Q: What is the target, and where does the binder sit?

A: It is an Rhs family protein from Enterobacterales, possibly a single domain of it. The binder, a nanobody, sits on a mostly helical surface that mixes aromatic and aliphatic side chains with basic ones. Nothing here has been measured: all structures and effects on binding are computed.

Q: Here are the sequences, each numbered sequentially rather than by an antibody scheme.

Target: MVQCNAPNGYKTGDVDPHGNLSPNANRASGHLNTKSDGFVQSHHPIQDAWAKKRINGYQRNSAPATLLKSSSGSPHAKISAAQRARRAMPSGWDTSLKQEFNTSYREMLDAGVPSGQAKKALSDAYKYFDGLRESNIGNPFFNI

Starting nanobody: EVQLVESGGGLVQAGGSLRLSCVASGITLSELWMAWYRQPPGNERDWVATIFRRLGLYADSVKGRFTVSRDNAKNTLYLQMNSLEPEDTATYYCWDDDYDIWGQGTLVTVSS

Predicted complex (target, then binder):
Amino acid sequence: MVQCNAPNGYKTGDVDPHGNLSPNANRASGHLNTKSDGFVQSHHPIQDAWAKKRINGYQRNSAPATLLKSSSGSPHAKISAAQRARRAMPSGWDTSLKQEFNTSYREMLDAGVPSGQAKKALSDAYKYFDGLRESNIGNPFFNI
Amino acid sequence: EVQLVESGGGLVQAGGSLRLSCVASGITLSELWMAWYRQPPGNERDWVATIFRRLGLYADSVKGRFTVSRDNAKNTLYLQMNSLEPEDTATYYCWDDDYDIWGQGTLVTVSS
């Protein structure tokens, strides 16, 4: 896990519900990105925009996220670029939850996220989405 | 002492199937990320599949043909390999990066 300071005593590499890492939905730009510690941003291992579209019962602030460095060339920047590229492809949003897990795992590793952090983030994401299973009966995008 | 022991390899014709097993001792697999890798003759180890709970992740080269699974009661990891091709010939290893432990490997040879 990569360490930087964040609000609420969290550090780079922590994995917790998004709301705990970025308190409340009103996290204005620059929400306590401290000048002394560089920049970090909360990263959902399963992309928020995808999950909102495809998964019933999904809530951004309850979904697990991990803190990543967000400066140019950083893991967050690399993952964001990879996500933009694949979402720009034809049918780029027509992926299943299982595919999203597979792609997220590879994107985090390719971006230099330590494997322990990537696995913890995805383990927590799995537990969260598994808890939504009953709300997604018959959902063809829910296949974990 | 933590040990991983692979088995189930052998000679099989192209198009055939095999199921590999990896029995763990000294650790409990149920909450671990476990992986299968393979090493083709004269090449480096390549990632094949990873499992966490019911979630299986696969390399593009095996997606749709291989299935990773786990039997928690037997503390055993499986790799079901279907529609085997000569390019699948390799020594197959199970692995756990938390303990950084590899098994001894099991050889799979796929003939045309």
């Amino acid at each position: 896990m990569v360490q930087c300071n964040a609000p609420n005593g969290y550090k780079t590499g922590d994995v917790d519900p998004h709301g705990n890492l970025s308190p409340n939905a009103n996290r204005a730009s620059g929400h306590l990105n401290t000048k002394s510690d560089g920049f970090v941003q909360s990263h959902h291992p399963i992309q928020d925009a995808w999950a909102k579209k495809r998964i019933n019962g999904y809530q951004r602030n309850s979904a697990p996220a991990t803190l990543l460095k967000s400066s140019s060339g950083s893991p967050h920047a690399k993952i964001s670029a990879a996500q933009r590229a694949r979402r720009a492809m034809p049918s780029g949003w027509d992926t299943s939850l299982k595919q999203e897990f597979n792609t997220s795992y590879r994107e985090m590793l390719d971006a230099g996220v330590p494997s322990g952090q990537a696995k913890k983030a995805l383990s927590d994401a799995y537990k969260y989405f598994d808890g939504l299973r009953e709300s997604n009966i018959g959902n063809p995008f829910f296949n974990i | 002492e933590v040990q991983l022991v692979e088995s189930g390899g052998g000679l099989v014709q192209a198009g055939g199937s095999l199921r590999l097993s990896c029995v763990a001792s000294g650790i409990t697999l149920s909450e671990l990320w476990m992986a299968w890798y393979r090493q083709p003759p004269g090449n480096e180890r390549d990632w094949v599949a990873t499992i966490f709970r019911r979630l299986g992740l696969y390399a593009d080269s095996v997606k749709g043909r291989f299935t990773v699974s786990r039997d928690n009661a037997k503390n055993t990891l499986y790799l079901q390999m279907n529609s085997l091709e000569p390019e699948d010939t390799a020594t197959y290893y199970c692995w756990d990066d938390d303990y950084d432990i590899w098994g001894q490997g099991t050889l799979v040879t796929v003939s045309s």

What does L57Q, in the nanobody's CDR2, do?

A: It is expected to hurt. Leu57 lies against the target's Phe101, Asn102 and Tyr105, and with glutamine the complex cannot be placed reliably. A polar amide is probably a poor partner for those aromatic rings.

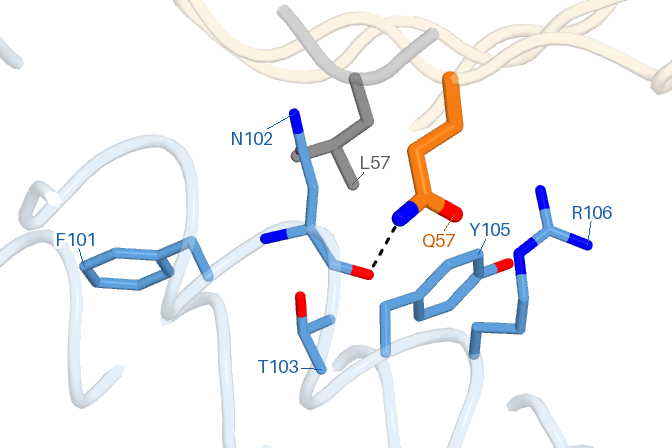
L57Q near the target's Phe101, Asn102 and Tyr105, with the old side chain gray, the new one orange and target residues blue. Only one of the repeated predictions is pictured each time, with dashes for its possible hydrogen bonds; some don't hold up in repeat predictions, and the text doesn't count them.

Q: And L55F, in the same loop?

A: This mutant comes out behind in the prediction. Leu55 nestles against the target's Phe101 and Tyr126, whereas phenylalanine yields no dependable pose. Both are hydrophobic, so size or shape may be the difficulty.

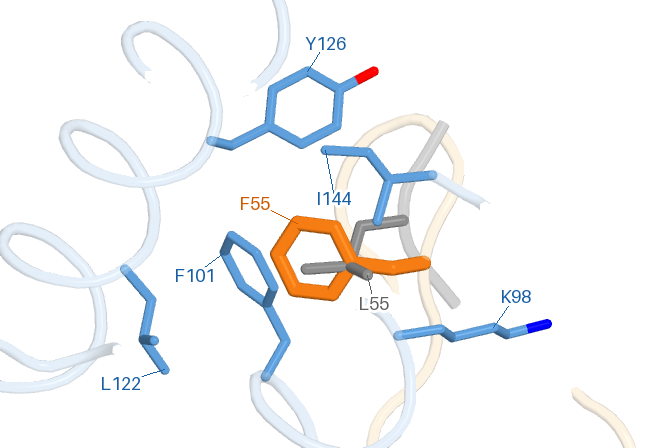
L55F with the target's Phe101, Leu122 and Tyr126.

Q: What about W33Q, in CDR1?

A: The substitution is expected to hurt. Trp33 rests on the target's Tyr105, Lys119 and Leu122 and hydrogen-bonds to its Ser123. Glutamine can form hydrogen bonds but lacks the broad ring, which may be why the pose becomes uncertain.

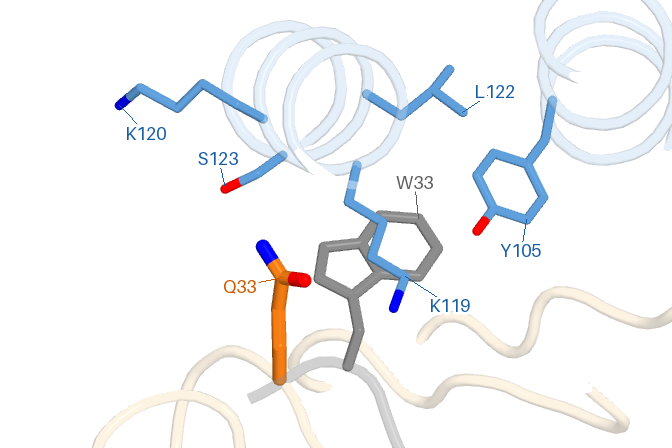
W33Q beside the target's Tyr105, Lys119, Leu122 and Ser123.

Q: How does D98L, in CDR3, fare?

A: It comes out about level in the prediction and is not kept. Neither aspartate nor leucine makes lasting contact with the target here.

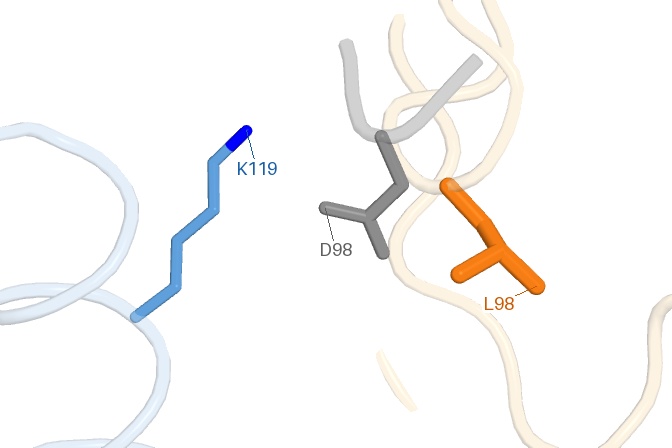
D98L near the target's Lys119.

Q: And W33S?

A: The prediction puts it behind, with no trustworthy pose. Serine is far too small to span the target's Tyr105, Lys119 and Leu122 as Trp33 does, again suggesting that the large ring matters.

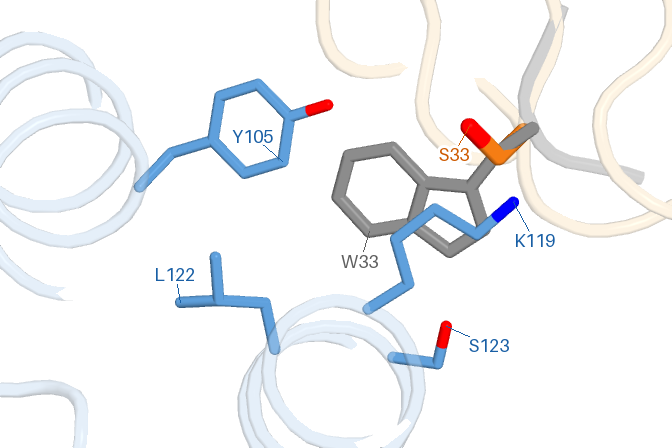
W33S overlaid on the earlier design's pose, with the target's Tyr105, Lys119, Leu122 and Ser123.

Q: What does G56A do in CDR2?

A: It is expected to hurt. Gly56 only grazes the target's Lys98, yet alanine leaves the complex without a reliable pose. The contacts do not explain this.

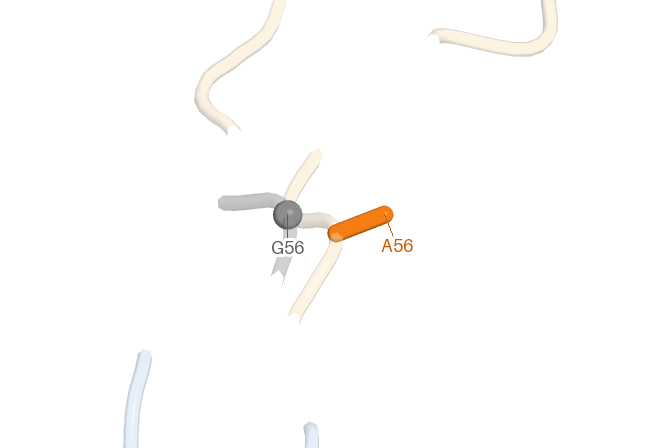
G56A, with no target residue close enough to draw.

Q: What about L57K?

A: Lysine comes out behind in the prediction, and the pose is uncertain. It brings a charge where Leu57 meets the target's Phe101 and Tyr105. Together with the glutamine mutant, this suggests a preference for a nonpolar side chain.

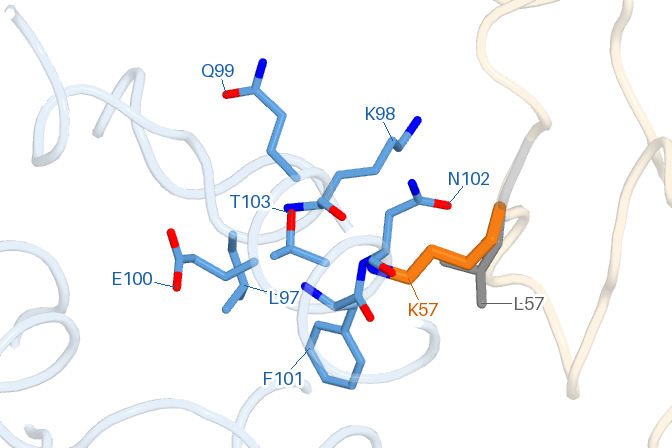
L57K overlaid on the earlier design's pose, near the target's Lys98, Phe101 and Asn102.

Q: And W95E, in CDR3?

A: This one is expected to help, and it replaces the starting nanobody as the best design so far. Neither residue touches the target steadily, and the binder's Phe52 loses contact with the target's Tyr126, so the contacts offer no explanation. Added negative charge might suit the basic site.

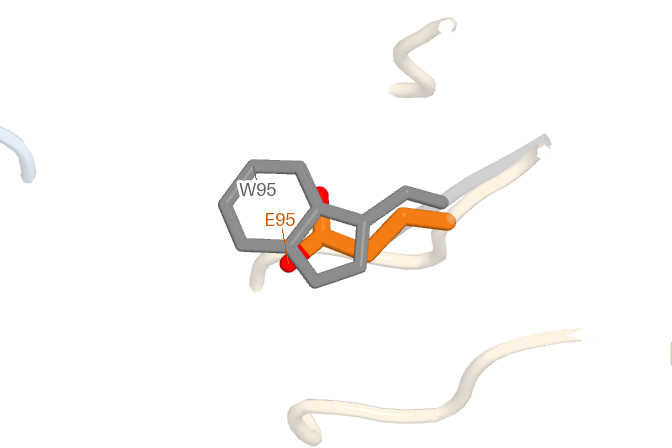
W95E, with no target residue near enough to show.

Q: What does T50D, in CDR2, do on top of that?

A: It comes out ahead in the prediction and is carried forward. Thr50 merely brushes the target's Tyr105, while Asp50 hydrogen-bonds to it and forms a salt bridge with the target's Lys119. A carboxylate suits both a hydroxyl and an amine, which plausibly explains the gain. The binder's Phe52 also picks up the target's Tyr126 and Lys127, although Trp33 loses its hydrogen bond to the target's Ser123.

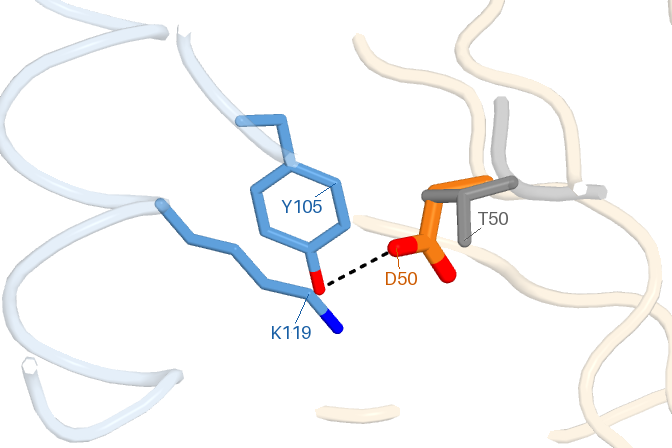
T50D with the target's Tyr105 and Lys119.

Q: How does D50T+R53K+D98K compare?

A: The combination is expected to hurt and is dropped. Threonine gives up Asp50's hydrogen bond and salt bridge. In CDR2, Lys53 keeps Arg53's contact with the target's Tyr126 but leaves the like-charged Lys127, and the binder's Lys98 makes no steady contact. The lost bonds are a plausible cause, but this mutant cannot separate the substitutions.

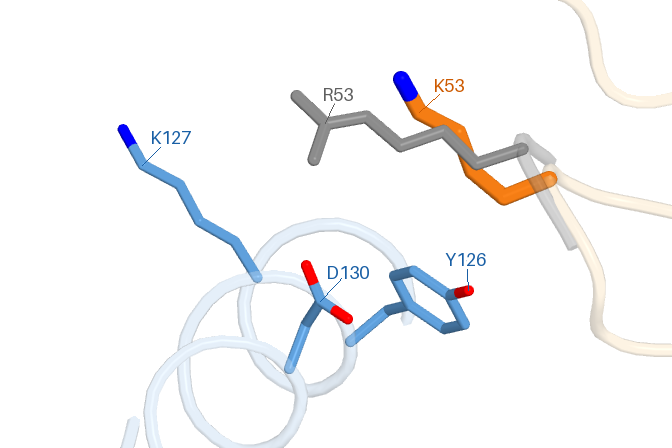
R53K beside the target's Tyr126, Lys127 and Asp130.

Q: And L32E+F52L+G56H, across CDR1 and CDR2?

A: It comes out far behind in the prediction, with no dependable pose, and is discarded. Beforehand, Phe52 lies against the target's Ser123, Tyr126 and Lys127, Gly56 skims its Asn102, and Leu32 has no stable contact. No one substitution can be blamed.

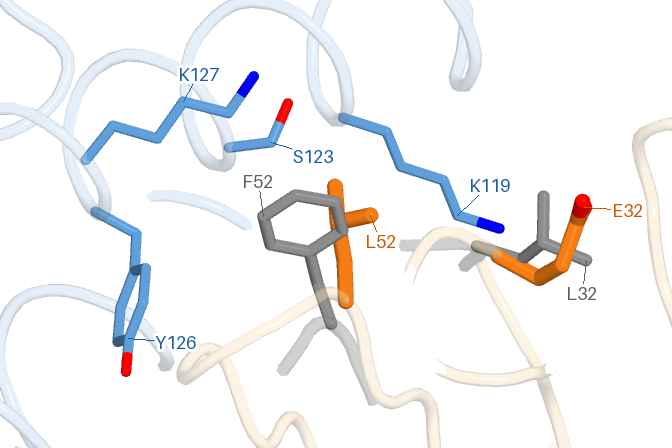
F52L and L32E overlaid on the earlier design's pose, with the target's Lys119, Ser123, Tyr126 and Lys127.

Q: What about Y58F, in CDR2?

A: It is expected to hurt, so Tyr58 stays. Both residues hydrogen-bond through their backbone to the target's Asn102, and the mutant even gains a salt bridge from the binder's Arg53 to the target's Asp130. The contacts do not reveal why losing the hydroxyl matters.

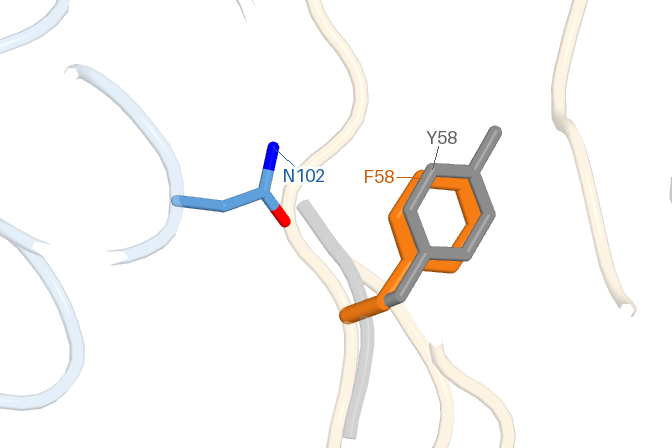
Y58F with the target's Asn102.

Q: How does L32E+F52L+Y99H do?

A: The prediction puts it ahead, making it the best design so far. Glu32 hydrogen-bonds to the target's Ser123, which leucine's side chain cannot do. Leu52 keeps contact with the target's Ser123 and Tyr126 but trades Lys127 for Leu122, a natural hydrophobic partner. His99 in CDR3, like the tyrosine before it, has no lasting contact, while Trp33 regains its hydrogen bond. The credit belongs to the set, and L32E+F52L evidently fares differently depending on what accompanies it.

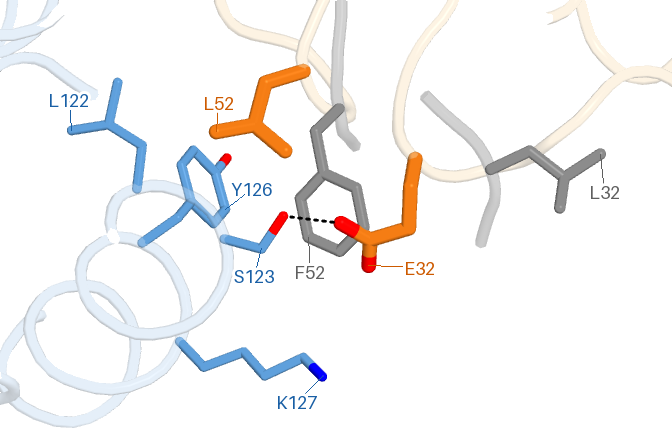
F52L and L32E with the target's Leu122, Ser123, Tyr126 and Lys127.

Q: And D50T alone?

A: Reverting is expected to hurt, so Asp50 remains. Threonine hardly reaches the target's Tyr105, and the hydrogen bond to it disappears along with the salt bridge to the target's Lys119. This isolated change supports a preference for aspartate in this design.

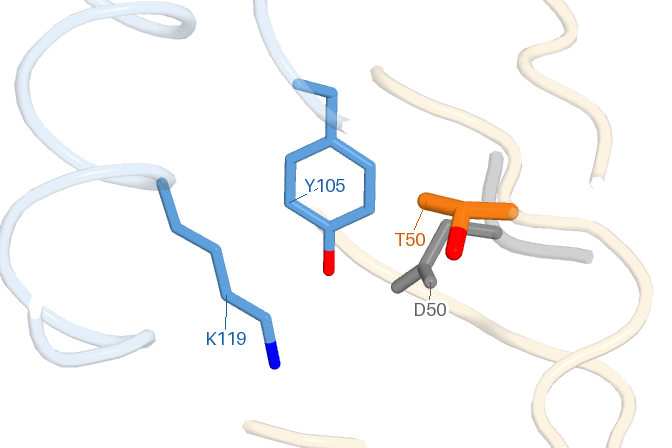
D50T near the target's Tyr105 and Lys119.

Q: What does E31D+M34T+G56H do?

A: It comes out ahead in the prediction, and all three substitutions are kept. The CDR1 positions 31 and 34 have no steady contact before or after, and His56 only grazes the target's Lys98 and Asn102. Elsewhere, Trp33 gains a hydrogen bond to the backbone of the target's Lys119, Asp97 settles against that lysine, and Leu52 reaches the target's Phe101, while Asp50 loses its contacts. A small shift in fit may be responsible, though no single substitution can take credit. Position 56 evidently need not be glycine.

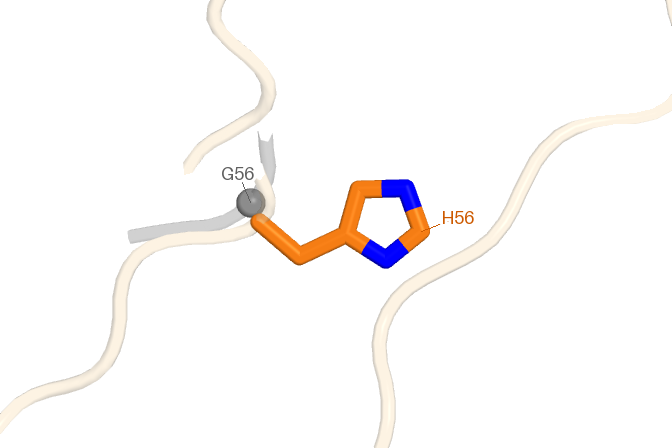
G56H, with no target residue within drawing distance.

Q: And R53Y+L55Q+Y58E, all in CDR2?

A: This mutant is expected to hurt a great deal, and it has no reliable pose. It replaces Arg53, which leans on the target's Tyr126, Tyr58, whose backbone bonds to the target's Asn102, and Leu55, which sits among the target's Lys98, Phe101, Tyr126 and Ile144. Polar glutamine in that largely hydrophobic spot is a likely culprit, but is not isolated here.

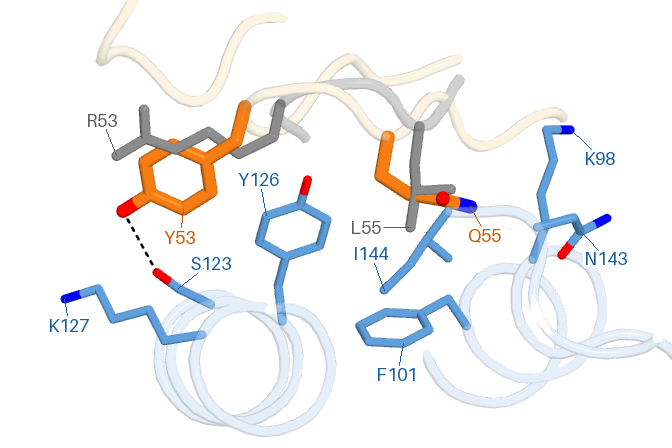
L55Q and R53Y with the target's Lys98, Phe101, Tyr126 and Ile144.

Q: Which design is best overall?

A: The one carrying E31D+L32E+M34T+T50D+F52L+G56H+W95E+Y99H. It comes out far ahead of the start in the prediction, with a confidently modelled interface.

Final nanobody: EVQLVESGGGLVQAGGSLRLSCVASGITLSDEWTAWYRQPPGNERDWVADILRRLHLYADSVKGRFTVSRDNAKNTLYLQMNSLEPEDTATYYCEDDDHDIWGQGTLVTVSS

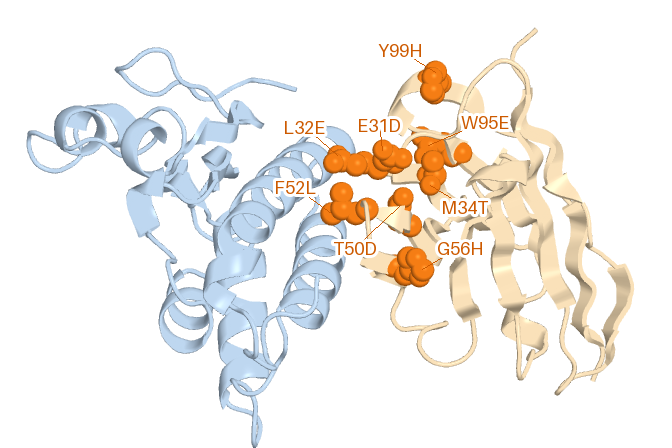
The final complex, with the target pale blue, the binder pale orange and side chains that differ from the start as orange spheres.

Q: So what does this target want from a binder?

A: The predictions favor a hydrophobic core with acidic residues around it. The binder's Trp33 supplies a broad ring against the target's Tyr105, Lys119 and Leu122. Leucines at 52, 55 and 57 together cover the target's Phe101, Tyr105, Leu122 and Tyr126, and framework Trp47 meets its Tyr105 and Leu109.

In the final model, the binder's Glu95 and Asp97 form salt bridges with the target's Lys119, Asp60 pairs with its Arg106, and Glu32 hydrogen-bonds to its Ser123. Aspartate is favored over threonine at binder position 50, although its contacts do not persist to the end, and tyrosine over phenylalanine at 58.

The predictions argue against smaller polar residues at binder position 33, polar or charged ones at 57, and the bulkier phenylalanine at 55. Substitutions at 56 are best judged in context, since alanine comes out behind and histidine appears in both a losing and a winning combination.